Reading a minibinder's interface with a DUF1980 protein

The surface this binder covers is a patchwork of helix, strands and loops, where tyrosines and other hydrophobic side chains lie among acidic ones. It belongs to a DUF1980 domain-containing protein from Anaeromicropila herbilytica, and the sequence here may be just one domain of that protein. All structures and outcomes below are computed predictions, and none is measured in an assay.

The target sequence is: MDSATAESNSVEEEEQSTEEQSALEGLDKNKKTIKVSDDNFYEWLDELYSNTSKYEGYQIQMKGFVYKDSTVMKKNEFALARMLMSCCVADLVPCGPLCTYDKAIDLKKDHWIIITGILHKGEYEGEVEPQIEIKSIKNAMKPKDEYIYPSGY

The starting minibinder, 78 residues long, is: QTQIVAFRYRGRMHPFRSKRKDPVQVFVMPPRNDDGGDGDDDELNVHIIRQRPAARIKRITVPASLEAIIAVLRAALN

Structure prediction before any mutation:
């Protein structure tokens, strides 16, 4: 006799989630911190790349896997990445910010970690980008939804 | 030496010839509903994904038209 009360709130109202820069989940402007979740990894990357200077000096926490490519990365570098699903045939590409870490050579490729670091404005091929100075790392479990996609598609 | 980059817009796949050597992907995002959806032709974001060393995202806001999308791709990808 009590289950009918909850159904009155399930009307066909489509909640349009408007994503504004200042409303992105995990942002704390007072503490200058960002906590990226599994659900908004792509959206945070989009925001960080589009507005890099806004977040200079922020502490950021992210979960991803260690991506290394020694043909283009230094020994003290890795990317904290997730696989981005492409719109063109089964192409998965690692996507995530470049990180600097004195012990990066000891990190195992493809292992899942949670990083905490300081975001800095960097440069790659003449363009501004976010780069993360690692402060600490801990091991993590691969998330249930490990792939990322652009929001709204 | 050129590469074909495909993107989806209004339910169709469109080719674009890119002169970049590195892999490139393009997402044409639907318009955001911030300014009271006057229709489908306001503005939209184009995300250009460049893979080196990990993929990077570049977001460009353009008028919602194929001509504007191609113009920004031409400027960004040569």
């Amino acid at each position: 006799m009590d289950s009918a009360t909850a159904e009155s709130n399930s009307v066909e109202e489509e909640e349009q989630s408007t994503e504004e820069q200042s409303a992105l989940e995990g942002l704390d402007k007072n503490k200058k911190t960002i906590k990226v979740s599994d659900d908004n990894f792509y959206e945070w990357l989009d925001e960080l790349y589009s507005n890099t200077s806004k977040y200079e000096g922020y502490q950021i926490q992210m979960k991803g896997f260690v991506y290394k490519d020694s043909t283009v990365m230094k020994k003290n570098e890795f990317a904290l990445a997730r696989m981005l699903m492409s719109c063109c045939v089964a192409d998965l590409v690692p996507c995530g910010p470049l990180c600097t870490y004195d012990k990066a050579i000891d990190l195992k490729k493809d292992h899942w970690i949670i990083i905490t670091g300081i975001l800095h404005k960097g440069e790659y091929e003449g363009e501004v980008e976010p780069q993360i100075e690692i402060k600490s790392i801990k091991n993590a479990m691969k998330p249930k939804d490990e792939y990322i996609y652009p929001s709204g598609y | 030496q050129t590469q074909i980059v495909a993107f989806r817009y209004r339910g169709r796949m469109h080719p674009f010839r890119s002169k970049r050597k590195d892999p490139v992907q393009v997402f044409v995002m639907p318009p955001r509903n911030d300014d009271g959806g006057d229709g489908d032709d306001d503005e939209l974001n184009v995300h250009i994904i460049r893979q080196r060393p990990a993929a990077r995202i570049k977001r460009i806001t353009v008028p919602a038209s194929l001509e504007a999308i191609i113009a920004v791709l031409r400027a960004a990808l040569n």

Every mutation is in the binder. Each design is built on and compared with the reference, the best design so far, which at first is the starting sequence.

Is a design with p.Arg8Ile, p.Asp34Leu and p.Ile57Phe predicted to bind less or more avidly than the reference? Less avidly, so it is set aside. Ile57, on the binder's fifth strand, rests against target Tyr42, Leu45, Asp46 and Cys95. Phenylalanine reaches Tyr49 but loses Leu45 and Cys95, perhaps because a flat ring fits this spot less well. Position 8 also trades target Tyr153 for Cys88, and Leu34 picks up target Ala23, so the cause is uncertain.

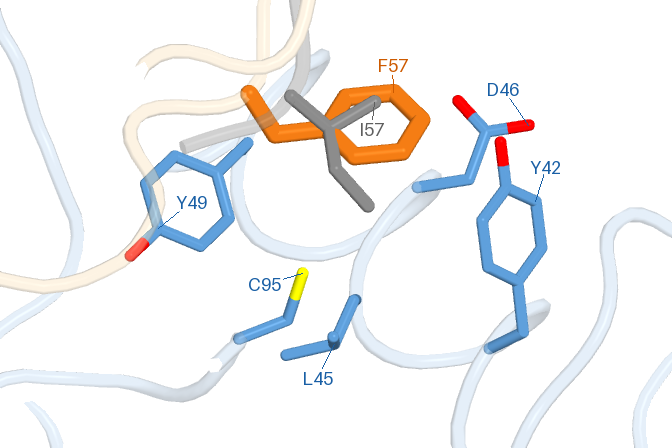
The p.Ile57Phe site, with the old side chain in gray, the new in orange, and target Tyr42, Leu45, Asp46, Tyr49 and Cys95 in blue. Each close-up shows one of several predicted models, with close polar atoms joined by dashes; the text counts only contacts that most of the models share.

Does p.Arg56Phe make the modelled binder stickier? No, about equally sticky, and the reference stands. Arg56, also on the fifth strand, lies against target Tyr49 and Tyr124 and forms a salt bridge with Glu129. Of these, phenylalanine keeps only Tyr49. The salt bridge seems dispensable, though new contacts from binder Arg8 and His47 may compensate.

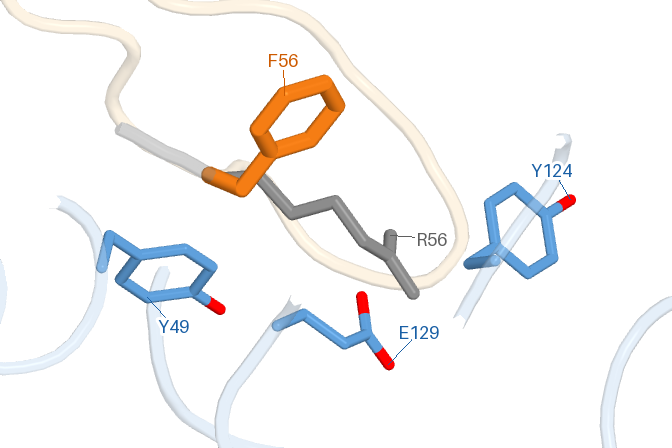
The p.Arg56Phe site with target Tyr49, Tyr124 and Glu129.

How is predicted binding affected by p.Arg20Asn, p.Gln25Val and p.Pro30Thr? It isn't, really, and they are not kept. Loop residue 20 gives up a salt bridge with target Glu125, and position 30 loses a faint touch on Gly152. On the third strand, valine still meets target Ser86 but cannot hydrogen-bond to it as glutamine does. The binder shifts, and its Gln51 gains target Tyr67 and Pro94, which may offset the losses.

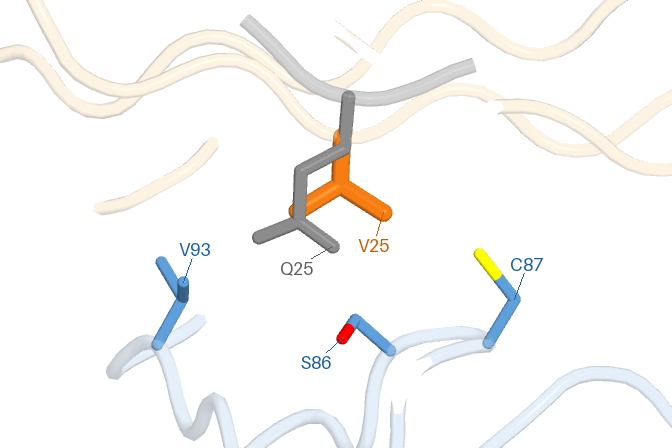
The p.Gln25Val site with target Ser86, Cys87 and Val93.

Are p.Ala6Trp, p.Asp34Asn and p.His47Phe predicted to strengthen or weaken binding? To weaken it greatly, so they are dropped. The binder no longer settles into a reliable position, leaving only the old contacts to reason from. His47, on the fourth strand, hydrogen-bonds to target Tyr42, which a phenylalanine side chain cannot do. Tryptophan also adds considerable bulk where Ala6 grazes target Cys88. Either could matter.

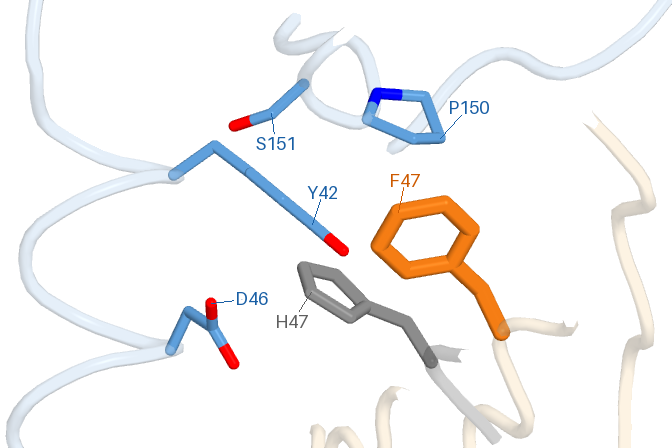
The p.His47Phe site with target Tyr42, Asp46, Pro150 and Ser151.

Do p.Arg20Gln, p.Ala54Glu and p.Arg59Tyr weaken or strengthen computed binding? They weaken it severely and are discarded, with no dependable arrangement emerging. Glutamate brings a charge to the loop position where Ala54 meets the ring of target Tyr67. Meanwhile, the other two mutations remove the positive charges that pair binder Arg20 with target Glu125 and binder Arg59 with target Asp46. Their shares of the damage cannot be separated.

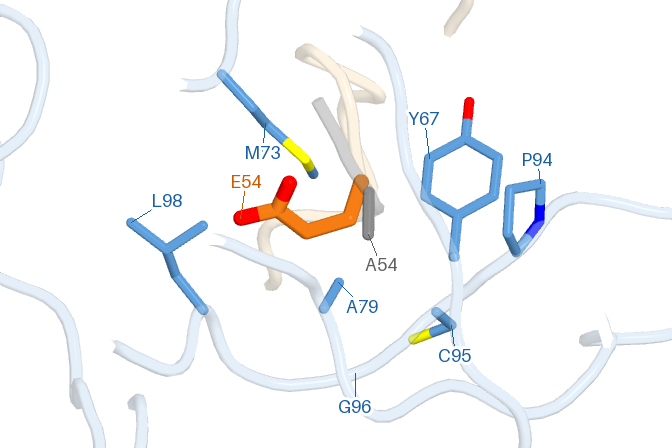
The p.Ala54Glu site with target Tyr67, Ala79, Pro94 and their neighbours.

How do p.Gln25Arg and p.Asp34Gly change predicted affinity? They raise it, and this design becomes the reference. Where glutamine hydrogen-bonds to target Ser86, the longer, positive arginine lies against Ser86 and reaches Asp91 to form a salt bridge. Binder Arg59 also gains a bridge to target Glu47, while Lys58 loses its own to Glu127. Position 34 has no lasting contact before or after, so Arg25 is the likelier contributor, although it is not tested alone.

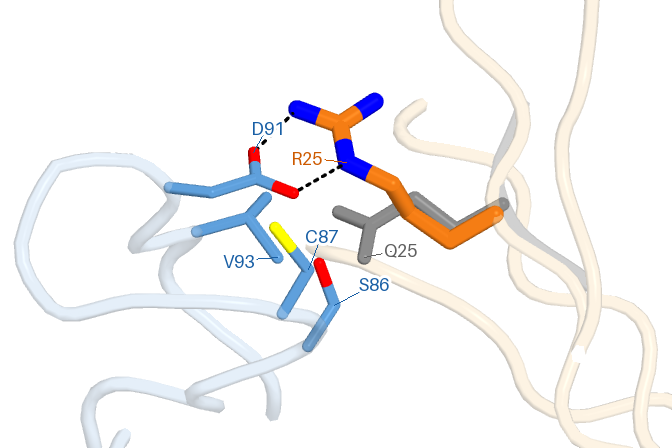
The p.Gln25Arg site with target Ser86, Cys87, Asp91 and Val93.

Is a design with p.Arg25Asp and p.Val62Ile expected to bind less or more avidly? Less avidly, so Arg25 and Val62 stay. Aspartate replaces the salt bridge to target Asp91 with two negative charges close together. Position 62 makes no stable contact in either form, which leaves repulsion as the natural explanation.

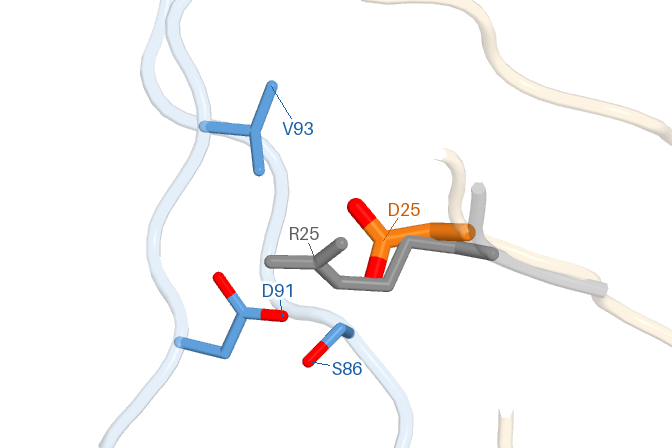
The p.Arg25Asp site with target Ser86, Asp91 and Val93.

Do p.Val28Tyr, p.Arg52Lys and p.Ile57His make the binder stickier in the prediction? No, far less sticky, and none is retained. The binder cannot be placed with confidence. Histidine puts a polar ring where Ile57 meets target Leu45 and Cys95, a plausible mismatch. However, lysine also alters the loop residue that engages target Tyr124 and Glu125, and tyrosine enlarges one at the edge of target Tyr153.

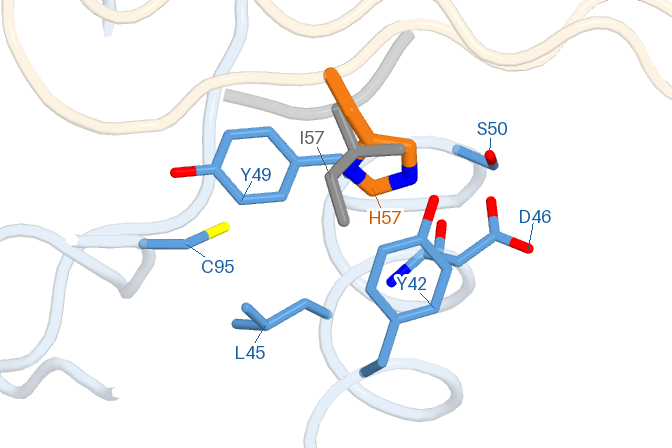
The p.Ile57His variant laid onto the earlier design's pose, with target Tyr42, Leu45, Asp46 and Cys95 among the residues drawn.

How is modelled binding affected by p.Phe27Glu? Negatively, so phenylalanine remains. From the third strand, Phe27 spreads across target Leu84, Ser86, Pro150 and Tyr153. Glutamate keeps Pro150 and hydrogen-bonds to Ser86 and the Cys87 backbone, but loses Leu84 and Tyr153. This lone mutation suggests that new hydrogen bonds do not repay the loss of a broad hydrophobic surface here.

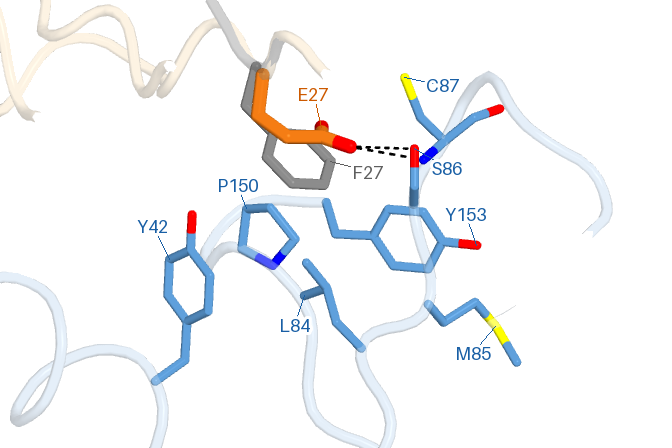
The p.Phe27Glu site with target Leu84, Ser86, Cys87, Pro150, Tyr153 and their neighbours.

Are p.Arg25Lys, p.Ile57Val and p.Arg59Met predicted to strengthen or weaken binding? To weaken it sharply, with no trustworthy complex, and the reference is unchanged. Lysine keeps the charge facing target Asp91, and valine only trims the side chain facing Leu45. Methionine is the biggest chemical departure, since it cannot reproduce Arg59's salt bridges to target Asp46 and Glu47. That makes it a suspect, though the milder changes may contribute.

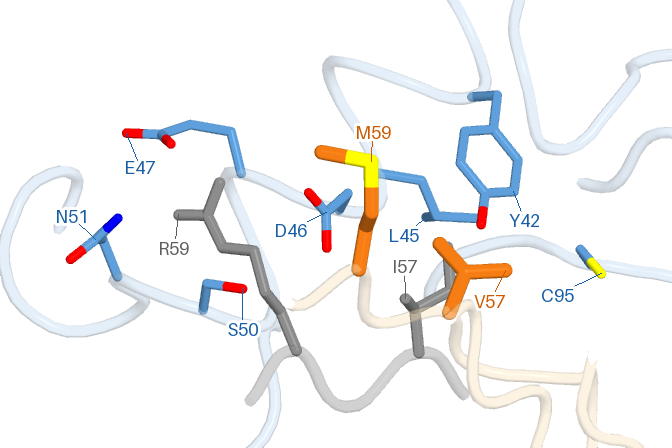
The p.Ile57Val and p.Arg59Met sites with target Tyr42, Leu45, Asp46, Glu47, Ser50 and their neighbours.

Does p.Val28Glu weaken or strengthen predicted binding? It weakens it, and valine stays. Both side chains only brush target Tyr153, so local contacts explain little. Farther away, binder Arg59 loses its packing against target Asp46 and its bridge to Glu47. Valine suits strands well, and replacing it may disturb how the third strand supports the interface.

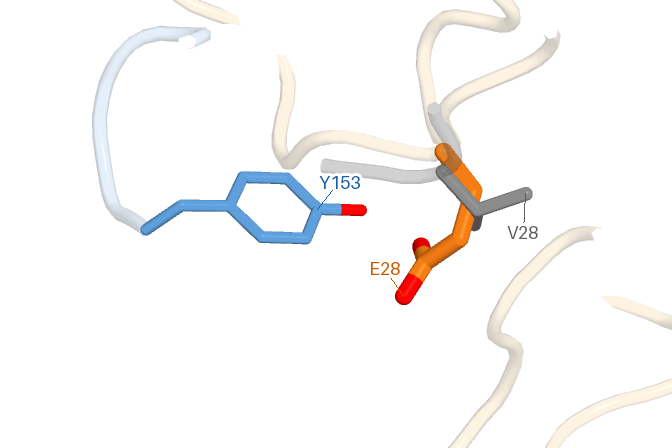
The p.Val28Glu site with target Tyr153.

How do p.Arg8Ile, p.Ile49Ala and p.Pro53Ile change expected affinity? They lower it drastically and are rejected, the binder's placement becoming uncertain. Alanine removes most of the fourth-strand side chain that meets target Leu84. Replacing Pro53, which sits against target Val72, Met73 and Tyr124, frees a backbone that proline holds rigid. Both are plausible costs, whereas Arg8 only skims target Tyr153 in this reference.

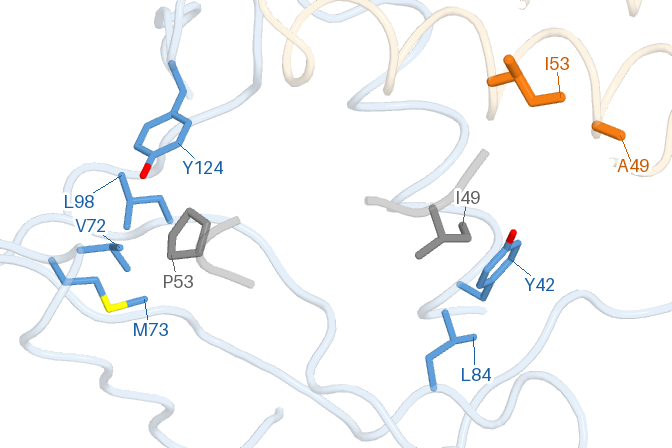
The p.Pro53Ile and p.Ile49Ala variant laid onto the earlier design's pose, with target Val72, Met73, Leu84 and Tyr124 among the residues drawn.

Is a design with p.Pro30Glu, p.Ile49Val and p.Arg50Tyr predicted to bind less or more avidly? Less avidly, and it goes no further. Valine still reaches target Leu84, but Tyr50 loses arginine's salt bridge to Glu127 and Glu30 leaves Gly152. Binder Ala55 also loses its backbone-to-backbone hydrogen bond with target Pro94, while gaining a bond to Tyr49. The cost may be spread over several sites.

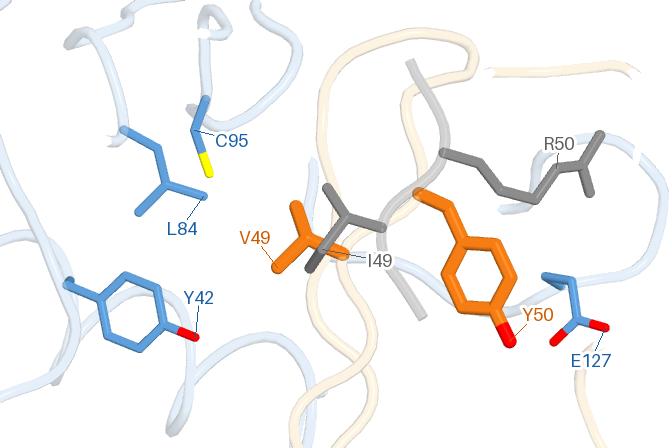
The p.Ile49Val and p.Arg50Tyr sites with target Tyr42, Leu84, Cys95 and Glu127.

Do p.Phe27Met, p.Val28Tyr and p.Ile57Trp make the modelled binder stickier? No, much less sticky, so all are left behind. No convincing complex forms. Tryptophan may be too large for Ile57's place beside target Tyr42 and Leu45. Yet methionine also removes the ring facing target Pro150 and Tyr153, and Tyr28 appears in an earlier poorly placed design too, so no single cause stands out.

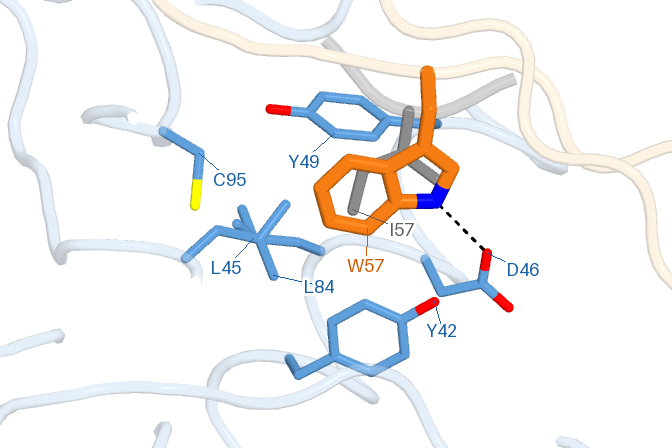
The p.Ile57Trp site with target Tyr42, Leu45, Asp46, Tyr49, Leu84 and Cys95.

How is predicted binding affected by p.Ala54Ile? Very positively, and this design is the new reference. Alanine touches only target Tyr67, whereas isoleucine extends from the loop to Tyr67, Ala79 and Pro94. It appears to fill a hydrophobic hollow that a methyl group leaves partly empty. Nearby, the backbones of binder Arg52 and Ala55 gain hydrogen bonds to target Tyr124 and Tyr49, although Pro53 and Phe27 shed some packing. Here the gain belongs to a single mutation.

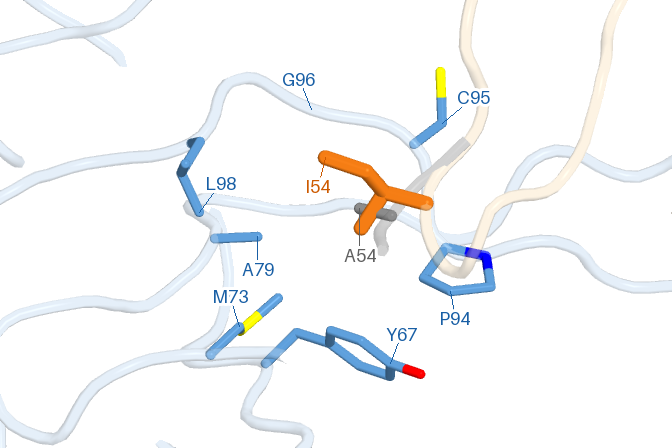
The p.Ala54Ile site with target Tyr67, Ala79, Pro94 and their neighbours.

Are p.Arg32Glu and p.Ala55Arg predicted to strengthen or weaken binding? To weaken it greatly, so neither is adopted. Ala55, on the fifth strand, lies against target Cys95, with backbone hydrogen bonds to Pro94 and Tyr49. Arginine still contacts Pro94 and Cys95, but the backbone pairing and the Tyr49 bond disappear, and binder Arg52 lets go of target Tyr124 and Glu125. Position 32 makes no lasting contact, so crowding at 55 is the likelier cause.

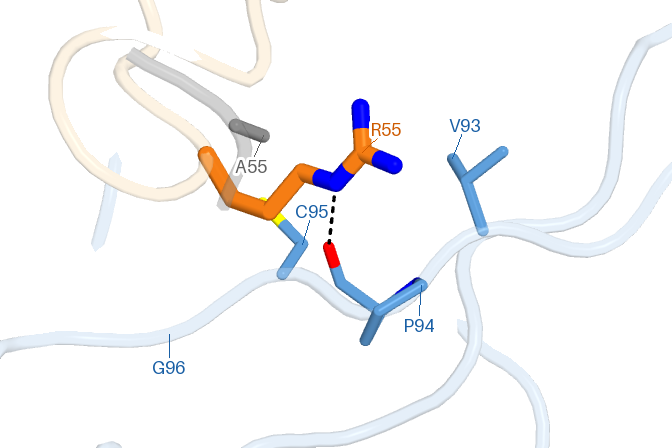
The p.Ala55Arg site with target Val93, Pro94, Cys95 and Gly96.

Do p.Arg12Glu, p.Gly37Asp and p.Val72Ala weaken or strengthen computed binding? They strengthen it, and all three enter the reference. They sit in the binder's second strand, a loop and its helix, respectively, and none holds a contact with the target before or after. Binder Arg50 even loses its salt bridge to target Glu127. The contacts do not explain this gain.

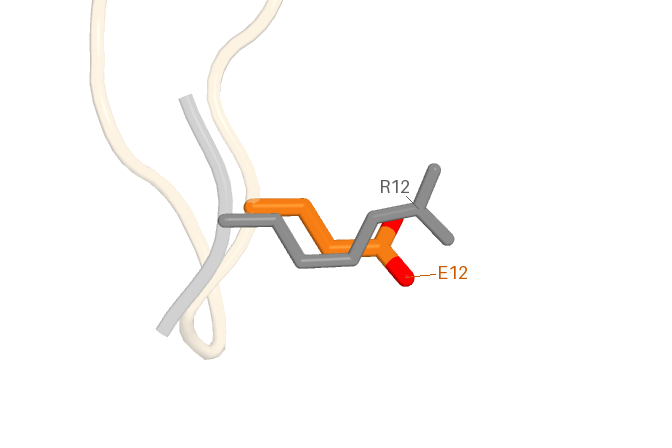
The p.Arg12Glu site, with no target residue close enough to be drawn.

How do p.Phe27Tyr, p.Val28Ile and p.His47Gly change predicted affinity? They lower it steeply and are not carried forward. Glycine erases His47's hydrogen bond to target Tyr42 and its packing against Tyr42 and Asp46, and may loosen the strand. Tyr27 keeps target Pro150 and Tyr153 but loses Ser86. Ile28 gains a backbone bond to Tyr153, while binder Met29 loses both Pro150 and Tyr153. The missing histidine is a reasonable suspect, but it is not isolated.

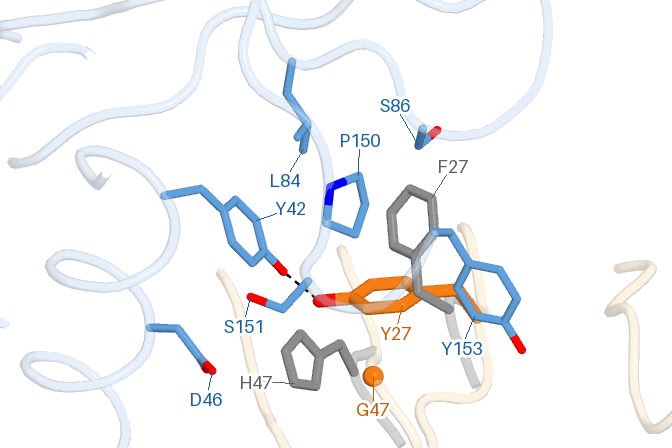
The p.Phe27Tyr and p.His47Gly sites with target Tyr42, Asp46, Ser86, Pro150, Tyr153 and their neighbours.

Is a design with p.His47Asn, p.Pro53Ser and p.Ile54Gly expected to bind less or more avidly? Less avidly, so the reference holds. The binder docks differently. Position 47 moves from target Tyr42 to Tyr153, and position 53 leaves Asp69 and Val72 to hydrogen-bond with Tyr49 and the Gly96 backbone. Gly54 only grazes target Pro94 and Cys95, with no side chain to reach Tyr67 and Ala79. This fits a hydrophobic anchoring role for Ile54, though all three mutations may contribute.

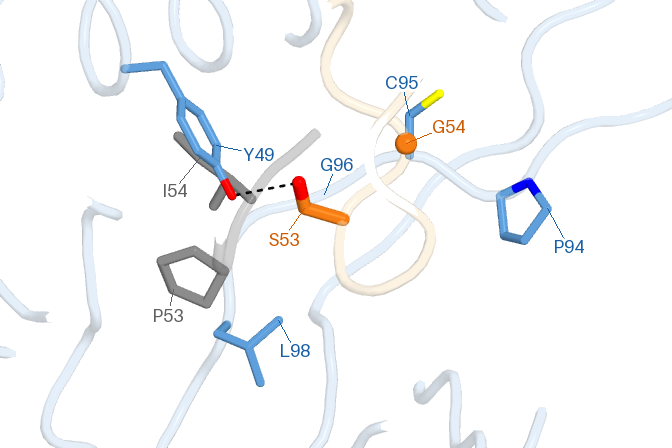
The p.Pro53Ser and p.Ile54Gly sites, with the old binder laid onto the new pose and target Tyr49, Pro94, Cys95, Gly96 and Leu98 drawn.

The best design overall carries p.Arg12Glu, p.Gln25Arg, p.Asp34Gly, p.Gly37Asp, p.Ala54Ile and p.Val72Ala. It is predicted to bind far better than the starting binder, with a confidently modelled interface.

Its sequence is: QTQIVAFRYRGEMHPFRSKRKDPVRVFVMPPRNGDGDDGDDDELNVHIIRQRPIARIKRITVPASLEAIIAALRAALN

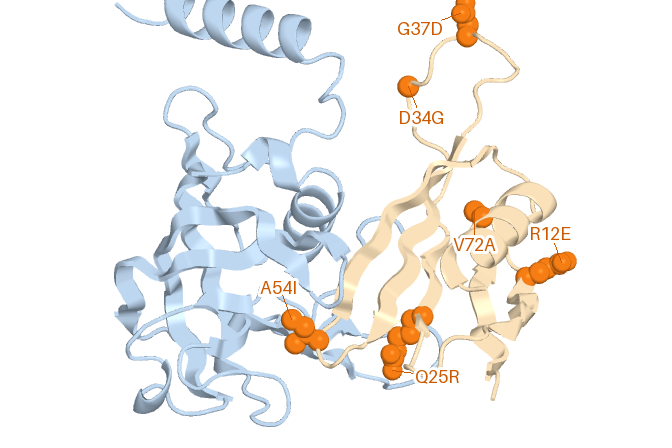
The whole final complex, with the target in pale blue, the binder in pale orange and the side chains that differ from the start as orange spheres.

What does this target want from a binder? Most clearly, the predictions favor a branched hydrophobic side chain at binder position 54, against target Tyr67, Ala79 and Pro94. They also favor an aromatic ring at 27, facing target Pro150 and Tyr153, and valine over glutamate at 28. Position 56 is more forgiving, accepting arginine or phenylalanine.

The remaining preferences rest on combined mutations and are less certain. The predictions favor a small residue at 55 whose backbone pairs with target Pro94, Ile57 against the target helix, Ile49 against target Leu84, and His47 hydrogen-bonded to target Tyr42. Pro53 and Arg52 accompany these in the loop, with Arg52 engaging target Tyr124, Glu125 and Glu127. Arginine is also favored at 25, facing target Asp91, and at 59, facing target Asp46 and Glu47.

On the same computed evidence, the things to avoid are acidic side chains at 25, 27, 28 and 54, bulk at 55, rings at 57, and stripping away the side chains at 47, 49 or 54.